# Mutating an antibody Fv against a LuxR-related regulator

A proline at the start of a helix, with an arginine immediately after it, marks the site examined here on a LuxR C-terminal-related transcriptional regulator from Coriobacteriia. The binder is an antibody Fv. Nothing is measured in the laboratory: every structure and every outcome is a computed prediction.

Target sequence: MPVKSSATNHVPEAAEGPAPGAAPSVDDAAIDPEAHLADFAGRFSLTPRETEVLAAATADERPLKHVAADMGISLRVLQRHLTSLYQKTGTQSRVGLTKLFWE

Starting design: VH: EVQLVESGGGLVKPGGSLRLSCAASGFTVEKDFMHWVRQAPGKGLEWVSSILQGSDTTYYADSVKGRFTISRDNSGNSLFLQMNSLRVEDTAVYYCARPGHVRIGYLVHYFLDNWGQGTLVTVSS VL: QSVLTQTPSASGTPGQRVTISCSGSRSIIGDDSLYWFQQFPGAAPQLLIYRDNNRPSGVPARFSGSKSDTSASLAISGLRSEDEAHYYCAAWDDILEGYVFGGGTKVTVL

Predicted starting complex, target first:
Amino acid sequence: MPVKSSATNHVPEAAEGPAPGAAPSVDDAAIDPEAHLADFAGRFSLTPRETEVLAAATADERPLKHVAADMGISLRVLQRHLTSLYQKTGTQSRVGLTKLFWE
Amino acid sequence: EVQLVESGGGLVKPGGSLRLSCAASGFTVEKDFMHWVRQAPGKGLEWVSSILQGSDTTYYADSVKGRFTISRDNSGNSLFLQMNSLRVEDTAVYYCARPGHVRIGYLVHYFLDNWGQGTLVTVSS
Amino acid sequence: QSVLTQTPSASGTPGQRVTISCSGSRSIIGDDSLYWFQQFPGAAPQLLIYRDNNRPSGVPARFSGSKSDTSASLAISGLRSEDEAHYYCAAWDDILEGYVFGGGTKVTVL
């Protein structure tokens, strides 16, 4: 799951008195998933197809054959694009790729 | 709101050069995958070239490799196609196109969404 | 010679169903997704179908797509005079790293 926004959040001040904190002081702008995907794709020079695979494969933990079916492509094509993604991003697995994308 | 306006077409002799421009508004050219697609008179569509967002990575159809160069100018929000060593078979209307995308749940699909009006290049003796 | 091959023409009378075919390799059609574009005379193409059978907003339900391993089809049910146009199938080719288009099919409404 993507990590939301900045951690410049308030730190509880007093040691023990857990007053309810004020609303988080961080910007309430959510990370734009489309912009995040586009920035990542630009960073690693991903093709449009590789970018579609990245979004689908890192969205959850569904088995890859179900991901491929939802995308309307064969598992073989999906795995070929994942191999290209691993090479371009310097990762070795779907888990590693997912961790990097949500870093 | 999104607009793409091609210019720079015209008549040129074989072996000549032209530079096409695509002025964009309503989005930032640097942040999108941008494409050139052409159509010879009375013929079908042929993809020519693409440039990836956020990088200088470029792609070319075999028919134009080594002769055409796609580029962009981020300060002027414009896309360009430098065409050298032109041949009669390069005669076509040239479109620039911007990919759109749609999100359906966890899926995103890219497609050629917005096209300009085209600019005519005629290569003739 | 074309990676995607379309029949050059199709015709029907108003109200009929017209089917347009697009043929290619399994790696382009059966293993991957296909797009369809509609082009009226003098205008730029417009997206009609993406991912084989999905319609963008504003495209009527009478347009539908289907595919097999080496062939894809666009069907126009309830044909109308405003459907007279050229129709192109297209795909992203991973080897060429670019789009490929079929040769186009002119649909004539009789």
């Amino acid at each position: 799951m993507p990590v939301k926004s900045s951690a410049t959040n308030h730190v509880p001040e007093a040691a023990e008195g857990p007053a309810p904190g004020a609303a988080p002081s961080v910007d309430d702008a959510a990370i734009d998933p489309e912009a995040h995907l586009a920035d990542f794709a630009g960073r690693f020079s991903l093709t449009p197809r590789e970018t579609e695979v990245l979004a689908a494969a890192t969205a959850d933990e569904r088995p890859l054959k179900h991901v491929a079916a939802d995308m309307g492509i064969s598992l073989r094509v999906l795995q070929r694009h994942l191999t290209s993604l691993y090479q371009k991003t310097g990762t070795q697995s779907r888990v590693g790729l997912t961790k990097l994308f949500w870093e | 709101e999104v607009q793409l306006v091609e210019s720079g077409g015209g008549l040129v002799k074989p072996g000549g050069s032209l530079r096409l421009s695509c002025a964009a508004s309503g989005f930032t050219v640097e942040k999108d995958f941008m494409h050139w697609v052409r159509q010879a008179p009375g013929k079908g569509l042929e993809w020519v070239s693409s440039i990836l967002q956020g990088s200088d990575t470029t792609y070319y159809a075999d028919s134009v490799k080594g002769r055409f160069t796609i580029s962009r100018d981020n300060s002027g929000n414009s896309l360009f196609l430098q065409m050298n060593s032109l041949r009669v078979e390069d005669t076509a209307v040239y479109y620039c196109a911007r990919p759109g995308h749609v999100r359906i749940g966890y899926l995103v699909h890219y497609f050629l969404d917005n096209w300009g009006q085209g600019t005519l290049v005629t290569v003739s003796s | 010679q074309s990676v995607l091959t379309q029949t050059p023409s199709a015709s029907g009378t108003p109200g009929q169903r017209v089917t347009i075919s697009c043929s290619g390799s399994r790696s382009i059609i059966g293993d991957d997704s296909l797009y369809w574009f509609q082009q009226f005379p003098g205008a730029a193409p417009q997206l009609l179908i993406y991912r084989d059978n999905n319609r963008p907003s504003g495209v009527p339900a009478r347009f539908s797509g289907s595919k097999s391993d080496t062939s894809a089809s666009l069907a126009i049910s309830g044909l109308r005079s405003e459907d007279e146009a050229h129709y192109y199938c297209a795909a992203w080719d991973d080897i060429l790293e670019g789009y490929v288009f079929g040769g186009g099919t002119k649909v004539t409404v009789l």

Numbering runs sequentially along each chain rather than following an antibody scheme. Binder residues are labelled VH or VL, and unlabelled residues belong to the target. Each step mutates the running best, initially the starting design.

## 1. VL D32N

VL D32, in CDR-L1, forms a salt bridge with target R49, and asparagine keeps its shape without the charge. It seems from the prediction that VL D32N, when placed in the running best, is unfavorable to binding. The variant cannot be placed reliably on the target. Possibly asparagine gives up the salt bridge and offers nothing in exchange.

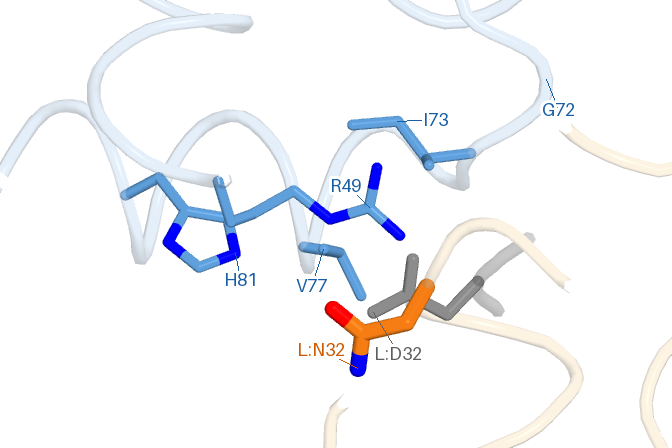
VL D32N laid onto the earlier pose, with the old side chain gray, the new one orange, and target residues including R49 and V77 blue. The close-ups each come from a single predicted structure, whose polar contacts are dashed; the discussion ignores those that don't recur across predictions.

## 2. VH F33L and VL R26K

VH F33, in CDR-H1, rests against T47 and P48, while VL R26, in CDR-L1, has no lasting contact. Following VH F33L and VL R26K, this binder is predicted to bind less tightly. No dependable complex emerges. Losing the ring beside the proline is a plausible cause, although the mutations are not tested separately.

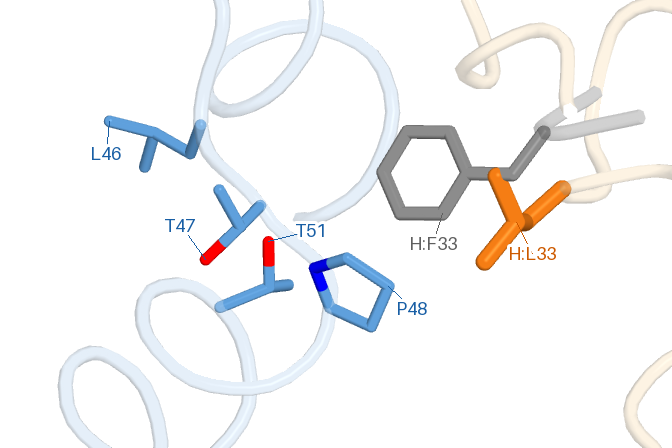
VH F33L beside target L46, T47, P48 and T51.

## 3. VH R103Q and VL S33K

VH R103, in CDR-H3, grazes E34 and L37, and VL S33, in CDR-L1, lies just within reach of R49 and M71 to I73. The prediction for VH R103Q with VL S33K: a worse binder. Its pose is uncertain, and the faint original contacts do not explain the loss, though a lysine near R49 might be repelled.

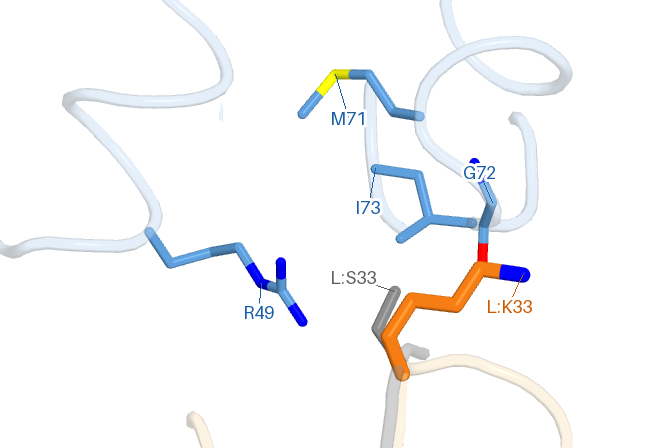
VL S33K laid onto the earlier pose, near target R49, M71, G72 and I73.

## 4. VL D31L

VL D31, in CDR-L1, makes a salt bridge with R76, lies against S74 and V77, and shares a backbone hydrogen bond with S74. Placed in the running best, VL D31L seems strongly unfavorable to predicted binding. No convincing pose is found. Leucine cannot pair with R76, which may also loosen the neighboring backbone contact.

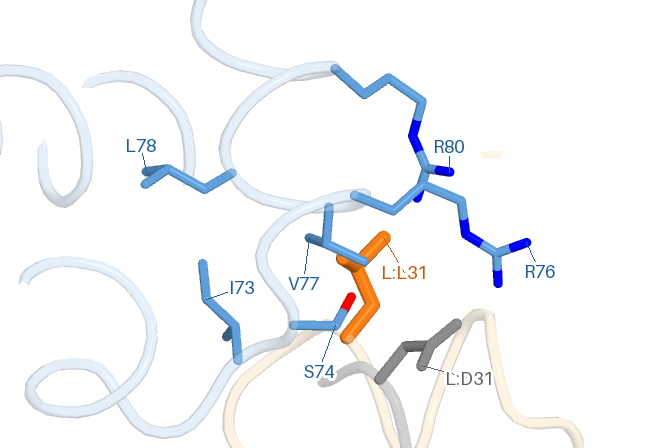
VL D31L superimposed on the earlier pose, near target S74, R76 and V77.

## 5. VL D32E

Glutamate at VL 32 retains the charge that pairs with R49 and adds a methylene group. Following VL D32E, the binder is expected to hold the target less tightly. Its contacts cannot be assigned with confidence. Charge alone is apparently insufficient, and the longer side chain may misplace the carboxylate.

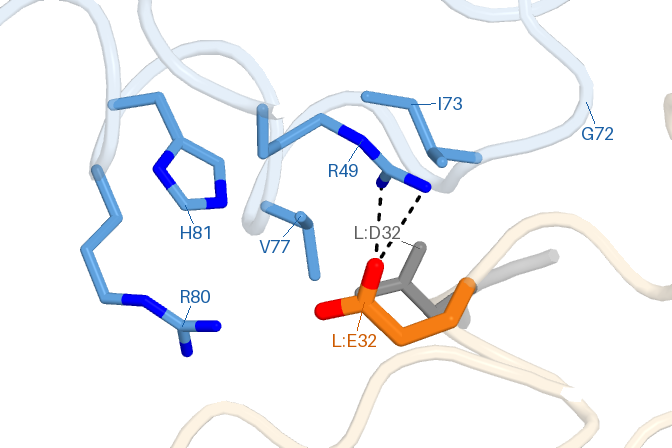
VL D32E among target R49, V77, R80 and H81.

## 6. VH F33Y

This mutation adds a hydroxyl to the VH F33 ring, which lies on T47 and P48. The computed result for VH F33Y: a better binder, which becomes the running best.

The tyrosine keeps both contacts, reaches L46, and hydrogen bonds to T51 and the backbone of L46 and T47. Elsewhere, VH Q53 meets A41, VH S55 meets S45, and VL W92 meets R49. The hydroxyl probably helps by satisfying polar groups where the target's loop enters the helix, while the ring still covers the proline.

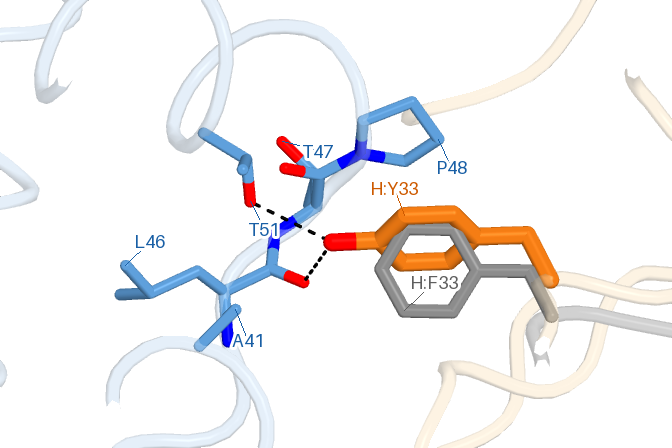
VH F33Y with target L46, T47, P48 and T51.

## 7. VH Y106R

VH Y106, in CDR-H3, now contacts A56, A59, R62 and D70, hydrogen bonding to the last two. It seems that VH Y106R is inconsequential for predicted binding, so the tyrosine stays. Arginine remains against A59, hydrogen bonds to its backbone and forms a salt bridge with D60. One set of polar interactions appears to replace another of similar worth.

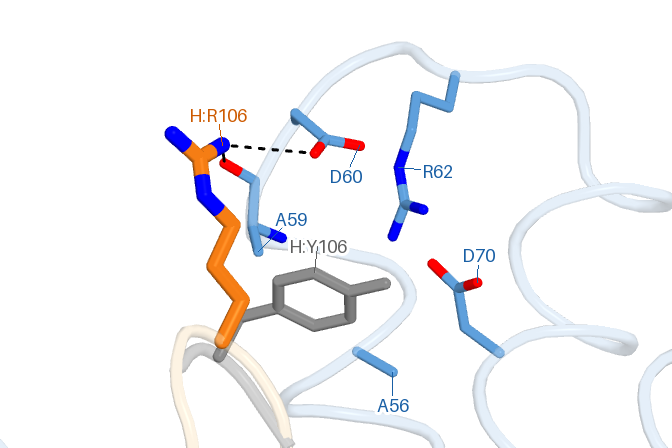
VH Y106R near target A59, D60, R62 and D70.

## 8. VL D31Q and VL S33Q

VL D31 still engages S74 and R76, and VL S33 now hydrogen bonds to R49. Following VL D31Q and VL S33Q, this binder is predicted to bind far less tightly. The modelled complex is too uncertain to interpret. Loss of the R76 salt bridge would agree with step 4, but either glutamine may contribute.

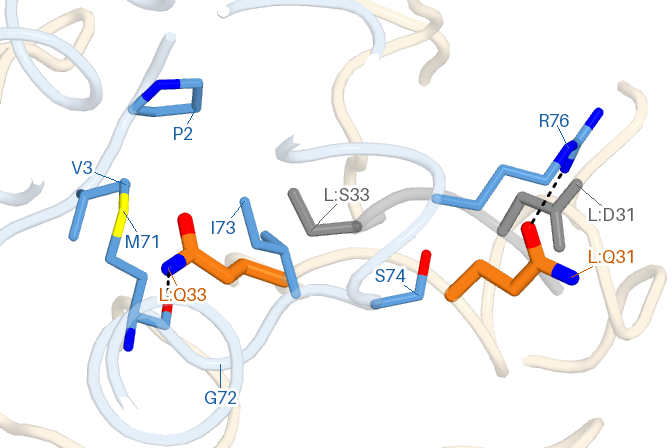
VL D31Q and VL S33Q with target M71, G72, I73, S74 and R76.

## 9. VL R51W

VL R51, in CDR-L2, leans on M71, and tryptophan replaces its flexible cation with a rigid ring system. The prediction for VL R51W: a much worse binder. No trustworthy pose results. The indole may be too bulky here, or the positive charge may matter near the acidic E52 and D70.

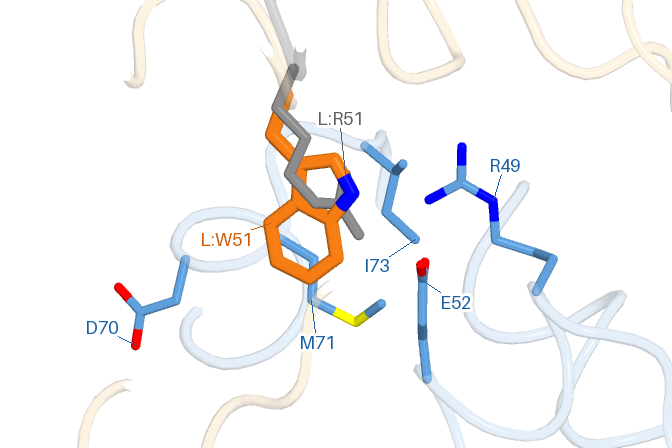
VL R51W near target E52, D70 and M71.

## 10. VH Y59H and VL D52Y

VH Y59, in CDR-H2, brushes T47 and K88, and VL D52, in CDR-L2, only just reaches G72. Placed in the running best, VH Y59H and VL D52Y seem to matter little for computed binding, and neither is kept. The histidine has no persistent contact and the new tyrosine merely skims G72, suggesting that both positions are peripheral.

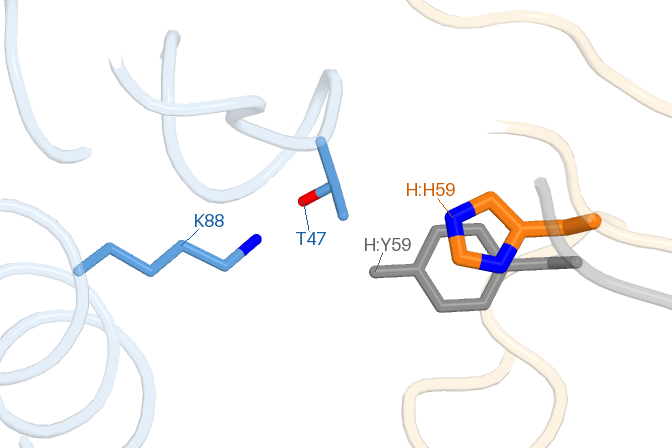
VH Y59H with target T47 and K88.

## 11. VL D32L and VL D52N

This step removes two acids: VL D32, the partner of R49, and VL D52, on the fringe of G72. Following VL D32L and VL D52N, the binder is expected to bind about as tightly as the running best, which stays unchanged.

Leucine settles against V77, and asparagine hydrogen bonds to the G72 backbone. VL D31 gains a hydrogen bond to S74 and VL D94 packs against H81, while VH Y33 loses its packing with L46. The salt bridge is thus replaceable in this combination, perhaps because the new contacts compensate, though neither mutation can be credited alone.

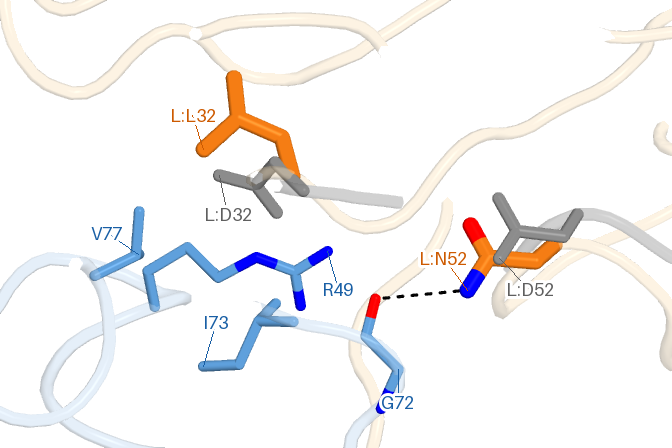
VL D32L and VL D52N beside target R49, G72, I73 and V77.

## 12. VH Q53A and VH V108L

VH Q53, in CDR-H2, lies against A38 and A41, while VH V108, in CDR-H3, scarcely reaches L37, E52 and A55. The modelled result for VH Q53A with VH V108L: a better binder, and both mutations are carried forward.

Leucine now rests on A55, whereas alanine only grazes A41 and G42. VH S55 gains a hydrogen bond to S45, and VH Y106 lets go of A56 and R62. The longer hydrophobic side chain may fill space against the helix, but trimming the glutamine could also help.

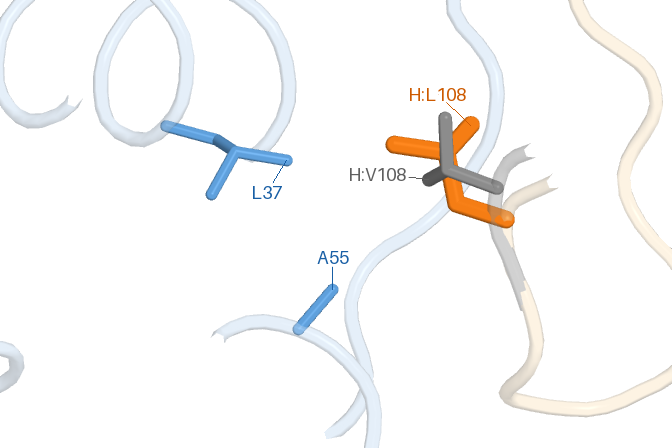
VH V108L with target L37 and A55.

## 13. VH A53T and VH Y110W

VH A53 sits loosely by A41 and G42. VH Y110, in CDR-H3, covers P48, T51 and E52, and its backbone hydrogen bonds to E52. It seems that VH A53T and VH Y110W together are highly unfavorable to predicted binding. The variant has no reliable placement. Tryptophan may overfill a closely fitted position, although an effect of the branched threonine cannot be excluded.

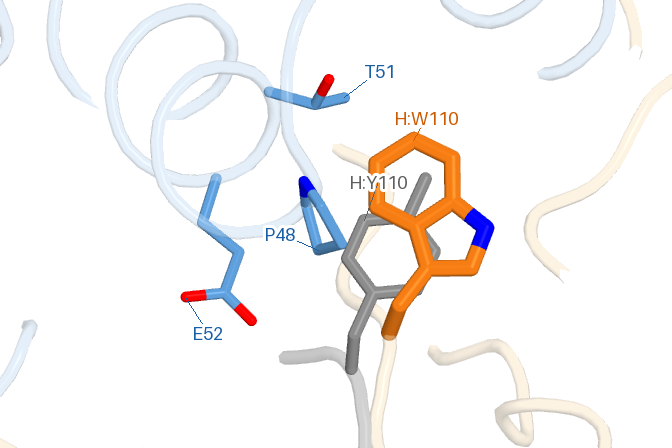
VH Y110W laid onto the earlier pose, against target P48, T51 and E52.

## 14. VH P99L

VH P99, at the base of CDR-H3, makes no consistent contact with the target. Following VH P99L, this binder is predicted to bind more tightly, and it becomes the running best. Leucine reaches P48, joining VH Y33, VH Y110 and VL W92 around that residue. It probably extends a nonpolar enclosure, and removing the binder's proline may also relax the loop.

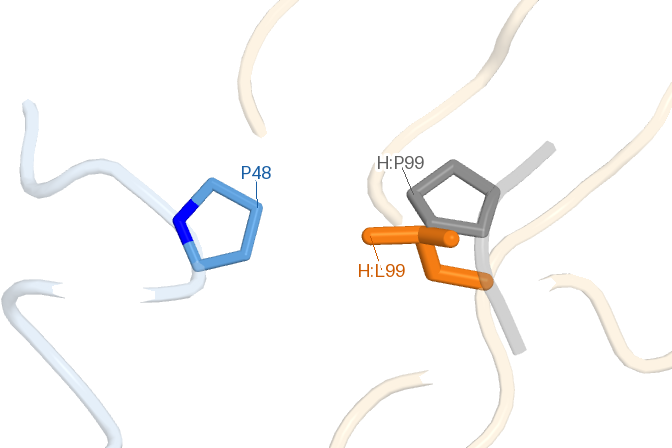
VH P99L beside target P48.

## 15. VH D32S and VL S33Y

VH D32, in CDR-H1, has no stable target partner, and VL S33 now only brushes M71, G72 and I73. The prediction for VH D32S with VL S33Y: a better binder, and both mutations enter the running best.

The tyrosine lies across R49, M71, G72 and I73 and hydrogen bonds to the M71 backbone. The pose shifts, with VH L107 gaining contact with M71 and VL D32 with V77. Since VH S32 also lacks a partner, the ring is the likelier cause, although its effect is not isolated.

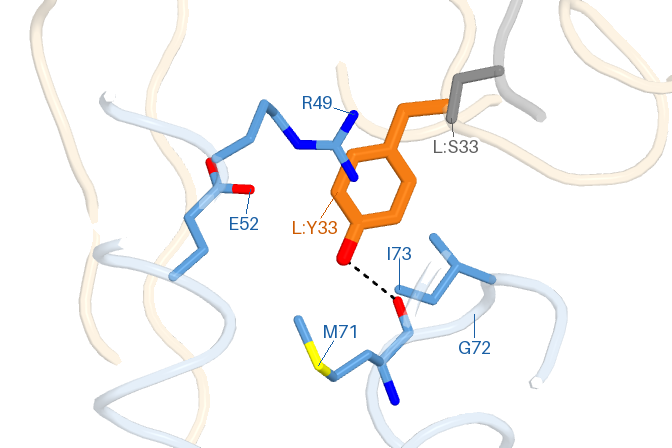
VL S33Y with target R49, M71, G72 and I73.

## 16. VH Y33V and VH L108V

VH Y33 spans L46 to P48 and hydrogen bonds to T51 and the L46 backbone, while VH L108 now contacts T51, E52 and A55. Placed in the running best, VH Y33V and VH L108V seem severely unfavorable to modelled binding, and neither is kept. No credible pose remains. Shortening both side chains probably opens gaps around T51, besides removing the hydroxyl's hydrogen bonds.

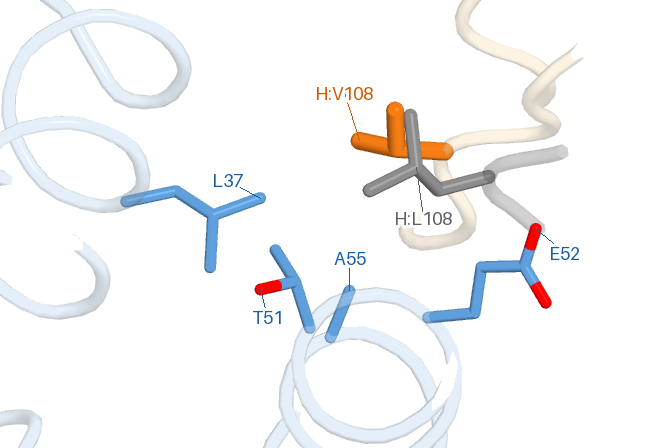
VH L108V superimposed on the earlier pose, near target L37, T51, E52 and A55.

## The resulting design and the target's preferences

The overall best is the design from step 15: VH: EVQLVESGGGLVKPGGSLRLSCAASGFTVEKSYMHWVRQAPGKGLEWVSSILAGSDTTYYADSVKGRFTISRDNSGNSLFLQMNSLRVEDTAVYYCARLGHVRIGYLLHYFLDNWGQGTLVTVSS VL: QSVLTQTPSASGTPGQRVTISCSGSRSIIGDDYLYWFQQFPGAAPQLLIYRDNNRPSGVPARFSGSKSDTSASLAISGLRSEDEAHYYCAAWDDILEGYVFGGGTKVTVL

It carries VH D32S, VH F33Y, VH Q53A, VH P99L, VH V108L and VL S33Y. Its interface is modelled with confidence, and it is predicted to bind far better than the starting design.

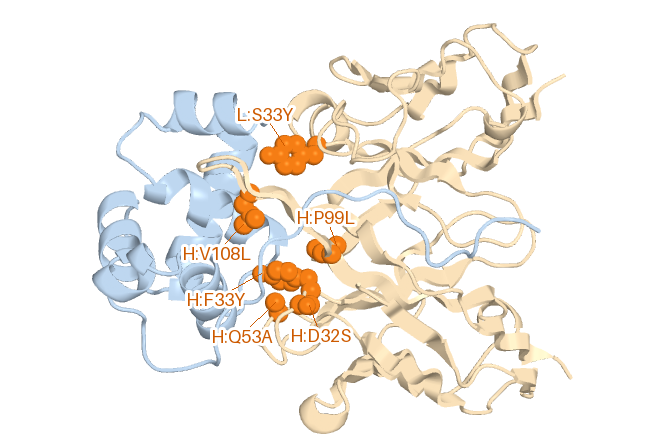
The final complex, with the target pale blue, the binder pale orange, and side chains that differ from the start as orange spheres.

The predictions favor enclosing target P48 with aromatic and aliphatic side chains: VH Y33, VH L99, VH Y110 and VL W92, with VH L108 further along the helix. They also favor tyrosine where a ring can pack while its hydroxyl reaches exposed backbone, clearly at VH 33 and probably at VL 33.

Opposite the target's arginines, the favored design places aspartates: VL D31 at R76, VL D32 at R49, and the untested VL D94 at R80. Both variants lacking VL D31 lose heavily in predicted binding. At VL 32, asparagine and glutamate are disfavored, whereas leucine is tolerated alongside VL D52N. VH 59, VH 106 and VL 52 accept the substitutions tried without gain.

The predictions argue against tryptophan in place of VL R51. Less certainly, because the evidence comes from paired mutations, they also disfavor tryptophan at VH 110, aliphatic residues at VH 33, and lysine or glutamine at VL 33.